The site on this target, an HTH GntR-type domain-containing protein from Pseudomonadota, posed a problem of charge and shape. It spanned loops, strands and a little helix, with long, positively charged arginines set among alanines, glycines and prolines. An antibody had to accommodate those flexible charges while fitting against residues that offered little side chain to grip.

Target sequence: MRNPQHALKIDIDRRQTLPIYLQICERFKAAIRAKHLKPGDRVPALRALATQLNTARGTVETAYDILVDEGYLQMRGAAGTFVSSSLPASVLNLAAPRVRECADVPRAEPALT

Starting antibody Fv: VH: EVQLVESGGGLVQPGGSLRLSCAASEFIDGIQIESWVRQAPGKGLEWVSVILDDGEIYYADSVKGRFTISRDNSKNTLYLQMNSLRAEDTGVYYCARWVKPDKEYWGQGTLVTVSS VL: DIQMTQSPSSLSASVGDRVTITCQASQDISEFLNWYQQKPGKAPKLLIFDATSLHTGVPSRFSASGSGTDFTFTISSLQPEDIATYYCHQFRSYPLTFGQGTRLEIK

Predicted starting complex, target first:
């Protein structure tokens, strides 16, 4: 009844060459654009989602870090991780799919400015 | 509206045990964090324990090794097993569920008195 | 562990007065702080979430500000129904902690 995975239908395709963490980013962005995830909604903890997807916790963490950096998610300390209350303008305008925003921003090395 | 109802409080001697229950009156949609907070008579609020959506558990230092939090999702119920009770554990015990930044539920509290 | 220190511990004020309560965290907690009101015999009630945001249905005389380590809670014009104990609560990290509370009374 309180299954943490049921509020979010995320799948990944291991046959694709796109890295799994970028697929996770795209699925979250799609869910937000489709309003299946709304501002203020809690998303699964890293370990819960990693178990659901049968992938490494670090892979999910990398995806969440990208989504936080891009303004889709907010980490709120011990309360967990949530869909941002201030979504990016491109999401609010519902422009054509913006796969490049997630796929073009790998977590491996953040830009210093 | 959803109601959280605590039960299982009462009078117990030092060294005794109690099991608190917190049942929700209806299903609460969404991922939530479930916790216990206590308040000694005339004192402030003290966080006791939490169980997260992934099953990770945290305890206040004052109760580690003596208290065990658990839940039964089929009964929509949160539990606190309290062992080796001490006088300083006396107080009102509230359960809480935190769903969204601006959406949380609290029970009415159940009184635990640890006294000879 | 993060300690939350509230000031004052108790306060008497007259109806219509401006009331200010402060809360200081021992470490940076960003905006991960809530303010609660508790009346005798009742569960705590959320007034302010995420340091500054007013919960639905809370009167506009309540407000709060701050981030990092220093937080302020204000009642702009005290009303008789505001007699309660007020708590700040950090949720930056475990263990979660409350301030010791501020008991507010009418003179």
């Amino acid at each position: 009844m309180r299954n943490p995975q049921h509020a979010l239908k995320i799948d990944i395709d291991r046959r694709q060459t796109l890295p799994i963490y970028l697929q996770i980013c795209e699925r979250f962005k799609a869910a937000i654009r489709a309003k299946h995830l709304k501002p203020g909604d809690r998303v699964p903890a890293l370990r819960a989602l990693a178990t659901q997807l049968n992938t490494a916790r670090g892979t999910v963490e990398t995806a969440y870090d990208i989504l936080v950096d891009e303004g889709y998610l907010q980490m709120r300390g011990a309360a967990g991780t949530f869909v941002s209350s201030s979504l990016p303008a491109s999401v609010l305008n519902l422009a054509a799919p913006r796969v490049r925003e997630c796929a073009d921003v790998p977590r491996a090395e953040p830009a210093l400015t | 509206e959803v109601q959280l109802v605590e039960s299982g409080g009462g009078l117990v001697q030092p060294g005794g045990s109690l099991r608190l229950s917190c049942a929700a009156s209806e299903f609460i949609d969404g991922i939530q964090i479930e916790s216990w907070v206590r308040q000694a008579p005339g004192k402030g609020l003290e966080w006791v324990s939490v169980i997260l959506d992934d099953g990770e558990i945290y305890y206040a230092d004052s109760v580690k090794g003596r208290f065990t939090i658990s839940r039964d999702n089929s009964k929509n119920t949160l539990y606190l097993q309290m062992n080796s009770l001490r006088a300083e554990d006396t107080g009102v015990y509230y359960c809480a569920r935190w769903v969204k930044p601006d959406k949380e539920y609290w029970g009415q509290g159940t009184l635990v008195t640890v006294s000879s | 562990d993060i300690q939350m220190t509230q000031s004052p511990s108790s306060l008497s004020a007259s109806v219509g007065d401006r009331v200010t309560i402060t809360c200081q965290a021992s470490q940076d907690i960003s905006e991960f702080l809530n303010w609660y009101q508790q009346k005798p015999g009742k569960a705590p009630k959320l007034l302010i979430f995420d340091a500054t945001s007013l919960h639905t249905g809370v009167p506009s005389r309540f407000s709060a500000s701050g981030s990092g380590t220093d937080f302020t809670f204000t009642i702009s014009s005290l009303q008789p129904e505001d007699i309660a104990t007020y708590y700040c609560h950090q949720f930056r990290s475990y263990p979660l902690t409350f301030g010791q509370g501020t008991r507010l009374e009418i003179k």

HC and LC denote the heavy and light chains, and numbering runs sequentially along each chain shown. All structures and effects on binding came from a prediction model, and none from laboratory tests. Each mutant was compared with the parent, the best design up to that point.

## Mutant 1: HC 27, 30 and 34

With leucine in place of HC Phe27, lysine in place of HC Gly30 and glycine in place of HC Glu34, the design ranked worse. In the parent, Phe27 lay against target Met1 and Arg2, Glu34 formed a salt bridge with Arg2, and Gly30 had no stable contact. The model could not place the mutant reliably. Removing an acid and adding a base may have suited this positive patch poorly.

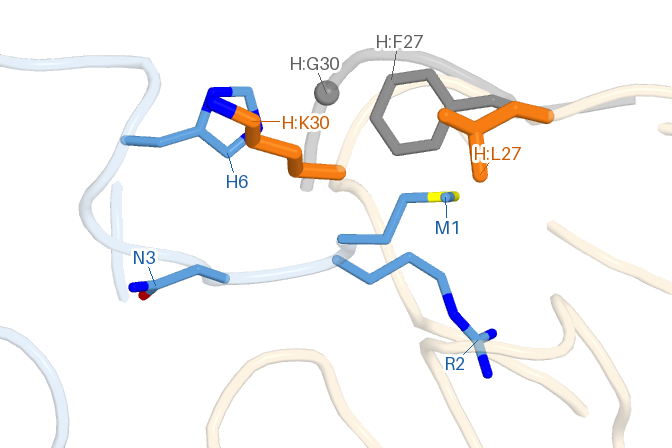
Lysine at HC 30 and leucine at HC 27, overlaid on the parent's pose near target Met1 and Arg2, with old side chains gray, new ones orange and target residues blue. Throughout, dashed lines are the polar contacts of just the one model drawn; some don't hold up in repeat predictions, and the text doesn't count them.

## Mutant 2: HC 33 and 54

Glutamate in place of HC Ile33, with tryptophan in place of HC Asp54, was predicted to weaken binding. Ile33 had rested on target Arg42 and Ala79. Asp54 had fitted against target Ala45, Arg47 and Ala48, holding Arg47 through a salt bridge and a backbone hydrogen bond. Tryptophan could not supply that charge pairing, a plausible cost, although the mutant's own pose was uncertain.

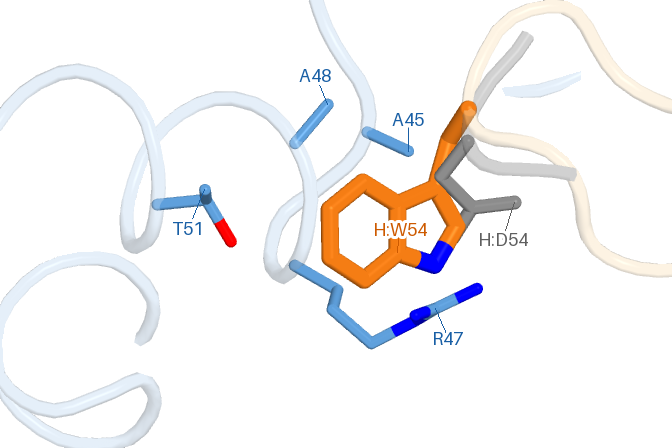
Tryptophan at HC 54, overlaid on the parent's pose beside target Ala45, Arg47 and Ala48.

## Mutant 3: HC 33 and 98

Leucine in place of HC Ile33 and glutamate in place of HC Trp98 gave a design that was inferior by the score. Both original residues had touched target Ala79, and Trp98 also made a backbone hydrogen bond to target Arg42. No dependable pose emerged. Leucine kept the hydrophobic character but moved the branch point, while glutamate brought charge to a nonpolar contact, so either could have mattered.

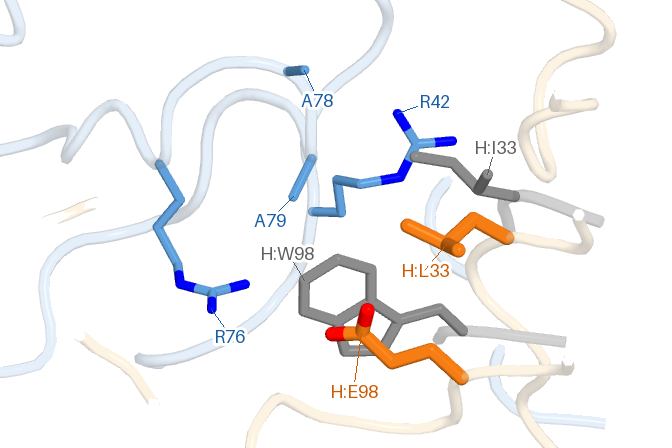
Leucine at HC 33 and glutamate at HC 98, with target Arg42 and Ala79.

## Mutant 4: HC 27 and 97

The predicted effect of tyrosine in place of HC Phe27 and glutamate in place of HC Arg97 was negative. Arg97 had sat close to target Arg2, so reversing its charge might have relieved a repulsion, and tyrosine retained the ring that had met target Met1 and Arg2. The old contacts did not explain the result, and the new ones could not be established.

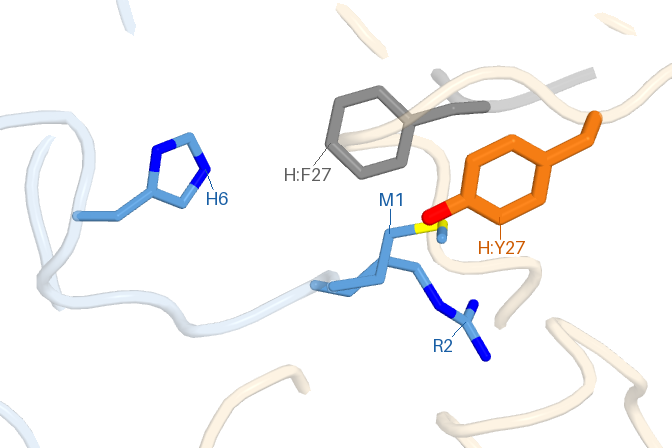
Tyrosine at HC 27, overlaid on the parent's pose near target Met1, Arg2 and His6.

## Mutant 5: HC 32, 56 and 98

A mutant with tryptophan in place of HC Gln32, lysine in place of HC Glu56 and valine in place of HC Trp98 was less likely to bind, by the model. Gln32 had only grazed target Arg2 and Arg42, and Glu56 target Arg47. Extra bulk at 32, a positive charge near Arg47 or altered packing at target Ala79 could each have contributed, but no trustworthy pose distinguished them.

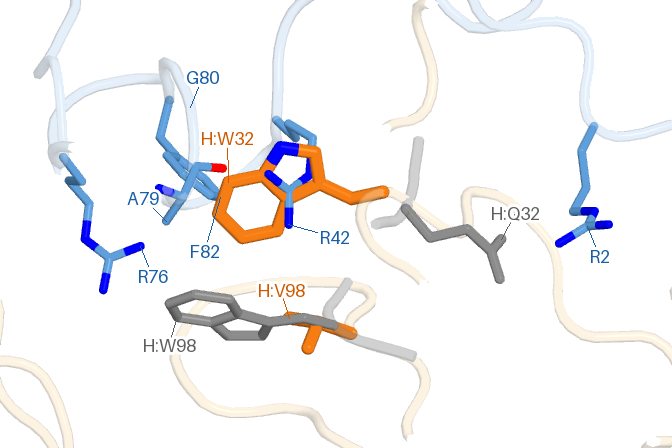
Tryptophan at HC 32 and valine at HC 98, overlaid on the parent's pose near target Arg2, Arg42 and Ala79.

## Mutant 6: HC 33 and 101

Glycine in place of HC Ile33, together with serine in place of HC Pro101, ranked worse. The swaps stripped nonpolar surface from two contacts, Ile33 with target Arg42 and Ala79, and Pro101 with target Arg76 and Phe82. Both also allowed the backbone more freedom. Poorer packing or looser loops might explain why the model found no convincing arrangement.

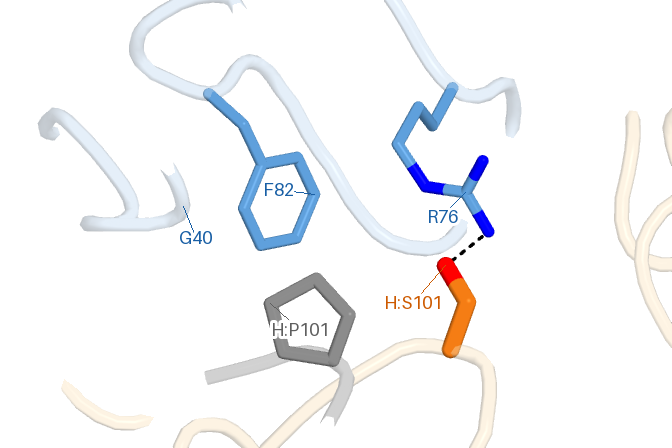
Serine at HC 101, with target Gly40, Arg76 and Phe82.

## Mutant 7: HC 29 and 98

Binding was predicted to weaken with glutamate in place of HC Asp29 and glycine in place of HC Trp98. Asp29 had no consistent target partner, whereas Trp98 had engaged target Arg42 and Ala79. Glycine can still make backbone hydrogen bonds, but its flexibility may have unsettled CDR-H3, the third heavy-chain binding loop. The mutant's placement was too uncertain to check this.

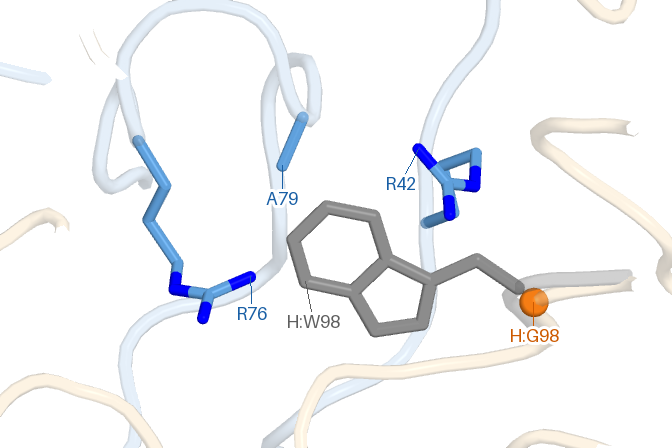
Glycine at HC 98, overlaid on the parent's pose near target Arg42, Arg76 and Ala79.

## Mutant 8: HC 29 and 54

Tyrosine in place of both HC Asp29 and HC Asp54 was inferior by the score. Two negative charges disappeared, including the partner of target Arg47, and the pose was unresolved. As in mutant 2, a large ring at 54 accompanied a decline. That suggested a preference for a small acid there, though neither mutant tested the position alone.

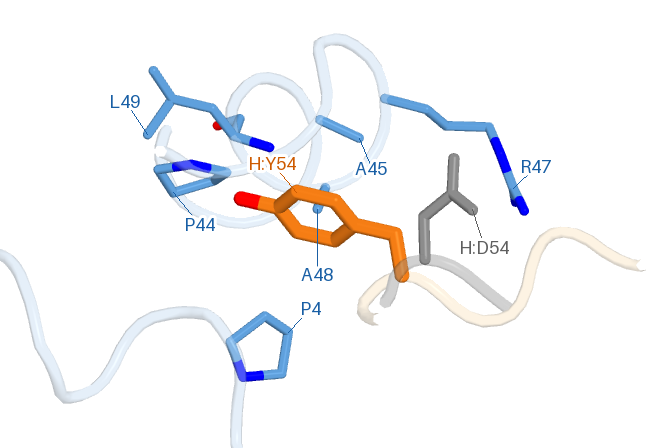
Tyrosine at HC 54, overlaid on the parent's pose beside target Ala45, Arg47 and Ala48.

## Mutant 9: HC 27 and 33, LC 93

Tyrosine in place of HC Phe27, aspartate in place of HC Ile33 and leucine in place of LC Ser93 had a negative predicted effect. Phe27 had met the target's N-terminus, and Ser93 had just brushed target Ala78. The mutant had no credible pose. An acid at 33 might seem suited to target Arg42, but the isoleucine's nonpolar fit against Arg42 and Ala79 may have been worth more.

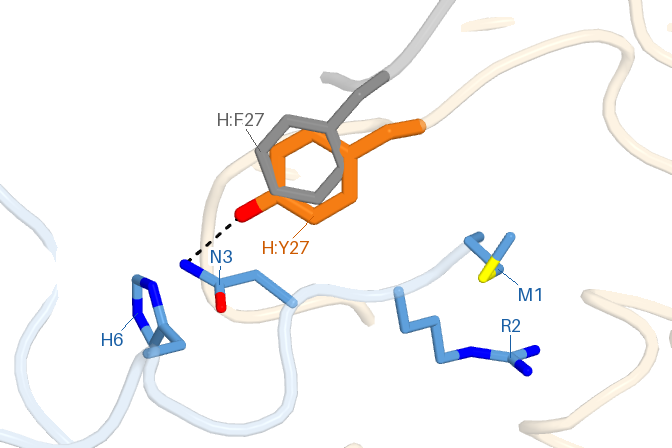
Tyrosine at HC 27, with target Met1, Arg2, Asn3 and His6.

## Mutant 10: HC 31, 100 and 101

With proline in place of HC Ile31, arginine in place of HC Lys100 and isoleucine in place of HC Pro101, the design ranked far better and became the parent.

Pro31 kept the packing on target Arg42, Val43 and Pro44, but lost the contact with Pro4 and a backbone hydrogen bond to Arg42. Arg100 preserved lysine's salt bridge with target Asp41, added a hydrogen bond to the backbone of target Pro39 and lay against Gly40. Ile101 still touched target Arg76 and Phe82, and now also met Gly40 through packing and a backbone-to-backbone hydrogen bond.

Elsewhere, HC Asp53 gained a salt bridge with target Arg42, while hydrogen bonds from HC Asn73 to target Arg2 and from HC Trp98 and Val99 to Arg42 vanished. Arginine has more hydrogen-bond donors than lysine, and isoleucine has the backbone NH that proline lacks. A closer hold on the target's Pro39–Asp41 loop was therefore a reasonable explanation, but no single swap could be credited.

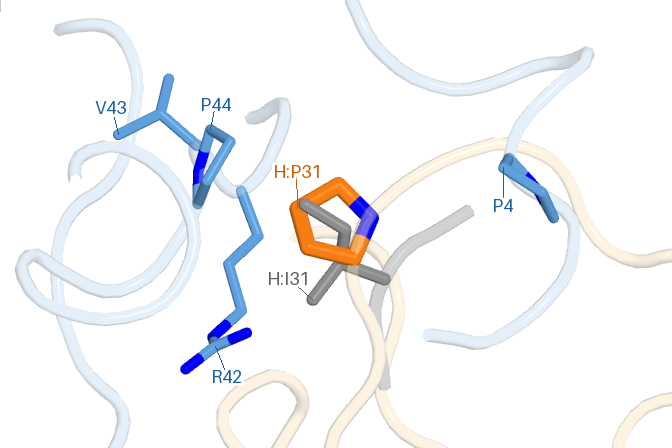
Proline at HC 31, with target Pro4, Arg42, Val43 and Pro44.

## Mutant 11: HC 29 and 31, LC 50

Glycine in place of HC Asp29, asparagine in place of HC Pro31 and histidine in place of LC Asp50 made binding far less likely, by the model. In the new parent, Asp29 skimmed target His6, Pro31 covered target Arg42 through Pro44, and Asp50 paired with target Arg76. No reliable pose remained. Both HC swaps could have loosened CDR-H1, while histidine removed a negative charge.

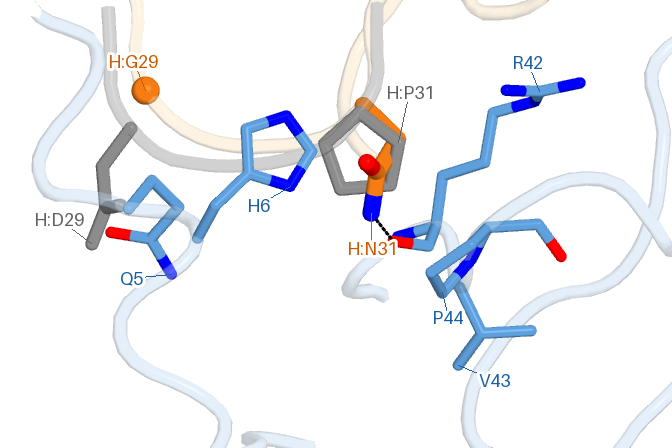
Asparagine at HC 31 and glycine at HC 29, with target His6, Arg42, Val43 and Pro44.

## Mutant 12: HC 27 and 31, LC 50

Serine in place of HC Phe27, aspartate in place of HC Pro31 and leucine in place of LC Asp50 were together predicted to weaken binding greatly. Phe27 no longer had a stable target contact in this parent. The other swaps again put a polar residue at the site facing target Val43 and Pro44 and removed an acid from target Arg76. Either might have hurt, but the mutant could not be positioned with confidence.

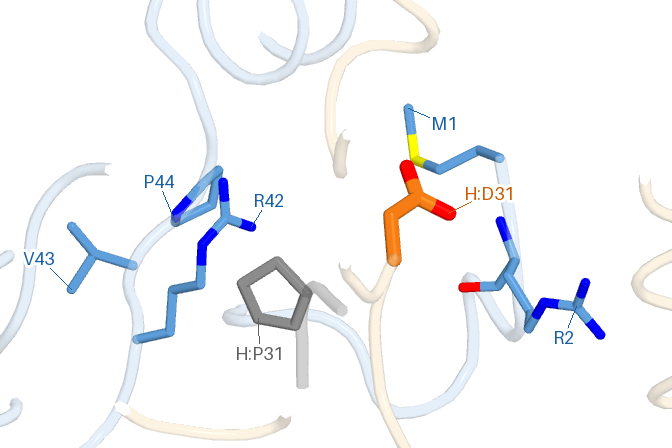
Aspartate at HC 31, overlaid on the parent's pose near target Arg42, Val43 and Pro44.

## Mutant 13: HC 32 and LC 50

Glutamate in place of HC Gln32, with leucine in place of LC Asp50, ranked about the same, and the parent was kept. Glu32 stayed peripheral, grazing target Arg2 as well as Arg42. Leu50 still lay against target Arg76 without the salt bridge, and LC Glu31 formed one instead, perhaps compensating. HC Asp29 also settled against target His6, and HC Pro31 gained a backbone hydrogen bond to Arg42.

Asp50 was thus dispensable in this setting, which shifted suspicion for mutants 11 and 12 toward their HC swaps, particularly the shared loss of Pro31.

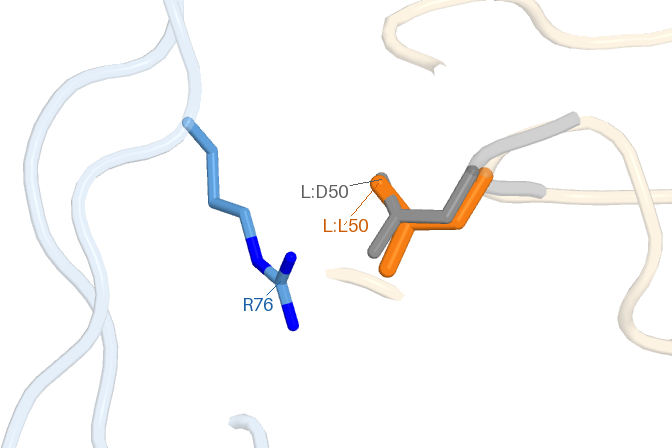
Leucine at LC 50, with target Arg76.

## Mutant 14: HC 101 and LC 91

The design with proline in place of HC Ile101 and aspartate in place of LC Phe91 was far inferior by the score. Proline could not donate a backbone hydrogen bond to target Gly40. Phe91 had packed against target Arg76 and Ala79 while its backbone bonded to that of Ala78, and aspartate offered no comparable nonpolar face. Both losses were plausible causes, with no dependable pose to separate them.

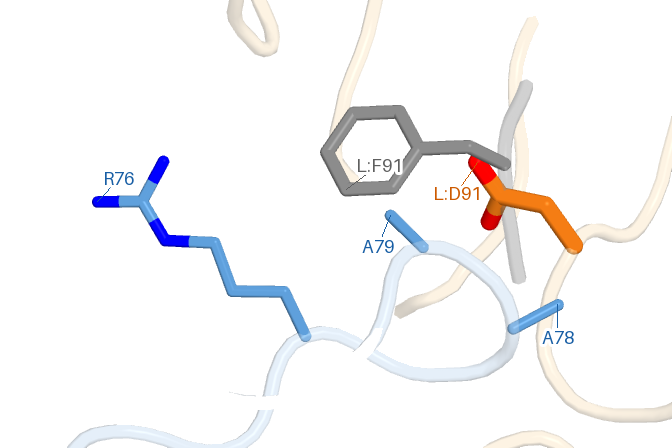
Aspartate at LC 91, with target Arg76, Ala78 and Ala79.

## Mutant 15: LC 55 and 92

Asparagine in place of LC His55 and lysine in place of LC Arg92 had a positive predicted effect, and both were carried forward. Position 55 had no stable target contact before or after. Lys92 made the same backbone-to-backbone hydrogen bond with target Ala78 that arginine had. These contacts left the gain unexplained.

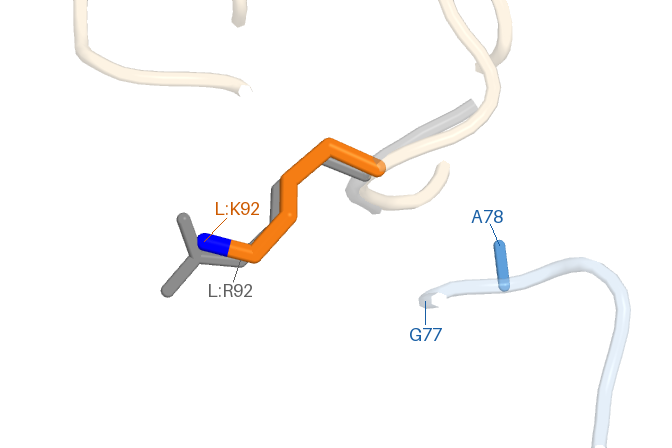
Lysine at LC 92, with target Gly77 and Ala78.

## Mutant 16: HC 98 and LC 31

Alanine in place of HC Trp98, with aspartate in place of LC Glu31, was predicted to strengthen binding, giving a new parent. Ala98 gave up tryptophan's packing on target Ala79 but restored a backbone hydrogen bond to target Arg42. The shorter Asp31 kept the salt bridge that Glu31 made with target Arg76 in the parent and added a backbone hydrogen bond to it. HC Phe27 lost a contact with target Asn3.

Either new bond may have helped. The large ring at 98 was not essential here; glutamate, valine and glycine had been tried there in another parent and with other swaps.

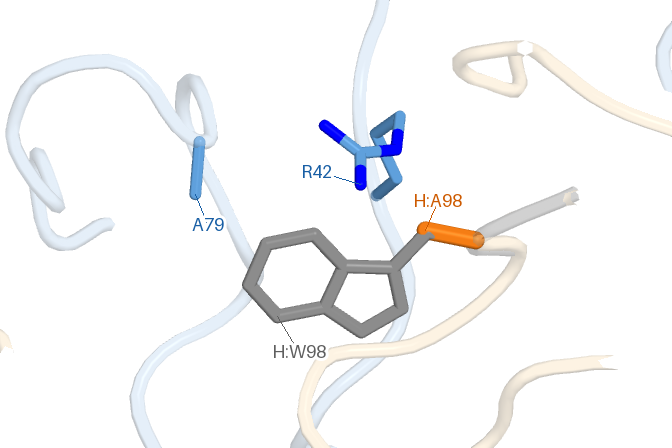
Alanine at HC 98, with target Arg42 and Ala79.

## Mutant 17: HC 53 and LC 93

Arginine in place of HC Asp53 and threonine in place of LC Ser93 ranked far worse. Asp53 had hydrogen-bonded to the backbone of target Ala45, whereas Ser93 had only a marginal contact with target Ala78. The mutant's pose was unreliable. Replacing a short acceptor with a long cation near target Arg42 seemed the likelier cause, although threonine was not tested separately.

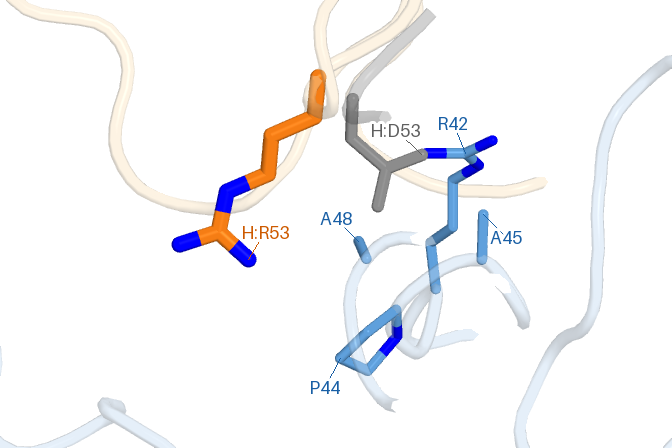
Arginine at HC 53, with target Arg42, Pro44, Ala45 and Ala48.

## What this target wants

Mutant 16 was the best design overall, ranking far better than the start and having a confidently predicted interface. It carried HC Pro31, Ala98, Arg100 and Ile101, and LC Asp31, Asn55 and Lys92.

Final sequence: VH: EVQLVESGGGLVQPGGSLRLSCAASEFIDGPQIESWVRQAPGKGLEWVSVILDDGEIYYADSVKGRFTISRDNSKNTLYLQMNSLRAEDTGVYYCARAVRIDKEYWGQGTLVTVSS VL: DIQMTQSPSSLSASVGDRVTITCQASQDISDFLNWYQQKPGKAPKLLIFDATSLNTGVPSRFSASGSGTDFTFTISSLQPEDIATYYCHQFKSYPLTFGQGTRLEIK

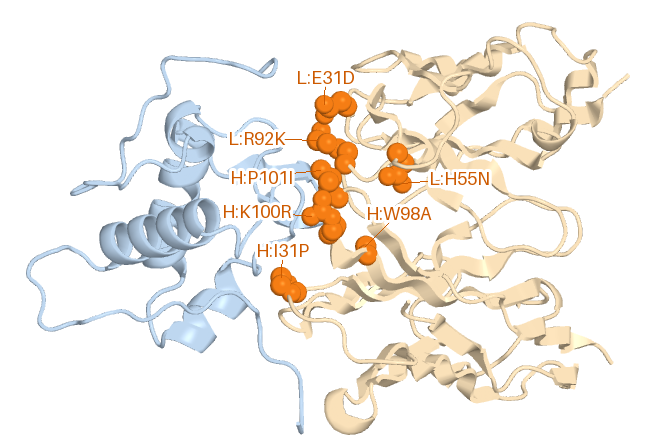
The whole final complex, with the target pale blue, the binder pale orange and side chains that differ from the start as orange spheres.

The predictions favored short acids at HC 53 for the backbone of target Ala45, at HC 54 for target Arg47, and at LC 31 for target Arg76. LC Asp50 also paired with Arg76, but leucine was tolerated there when LC 31 supplied a salt bridge. At the target's Pro39–Asp41 loop, they favored arginine at HC 100, followed by a hydrophobic residue with a free backbone NH at HC 101.

Nonpolar packing came from HC Pro31 on target Arg42 through Pro44, HC Ile33 on Arg42 and Ala79, and LC Phe32 and Phe91 around Arg76. A small alanine sufficed at HC 98 for a backbone bond to target Arg42, while LC Phe91, Lys92 and Tyr94 bonded to the backbone of target Ala78.

The predictions argued against polar residues at HC 31, acids or glycine at HC 33, large rings at HC 54, a positive charge at HC 53, and proline at HC 101 combined with an acid at LC 91. Every mutant carried several swaps, so these preferences remained inferences about each position.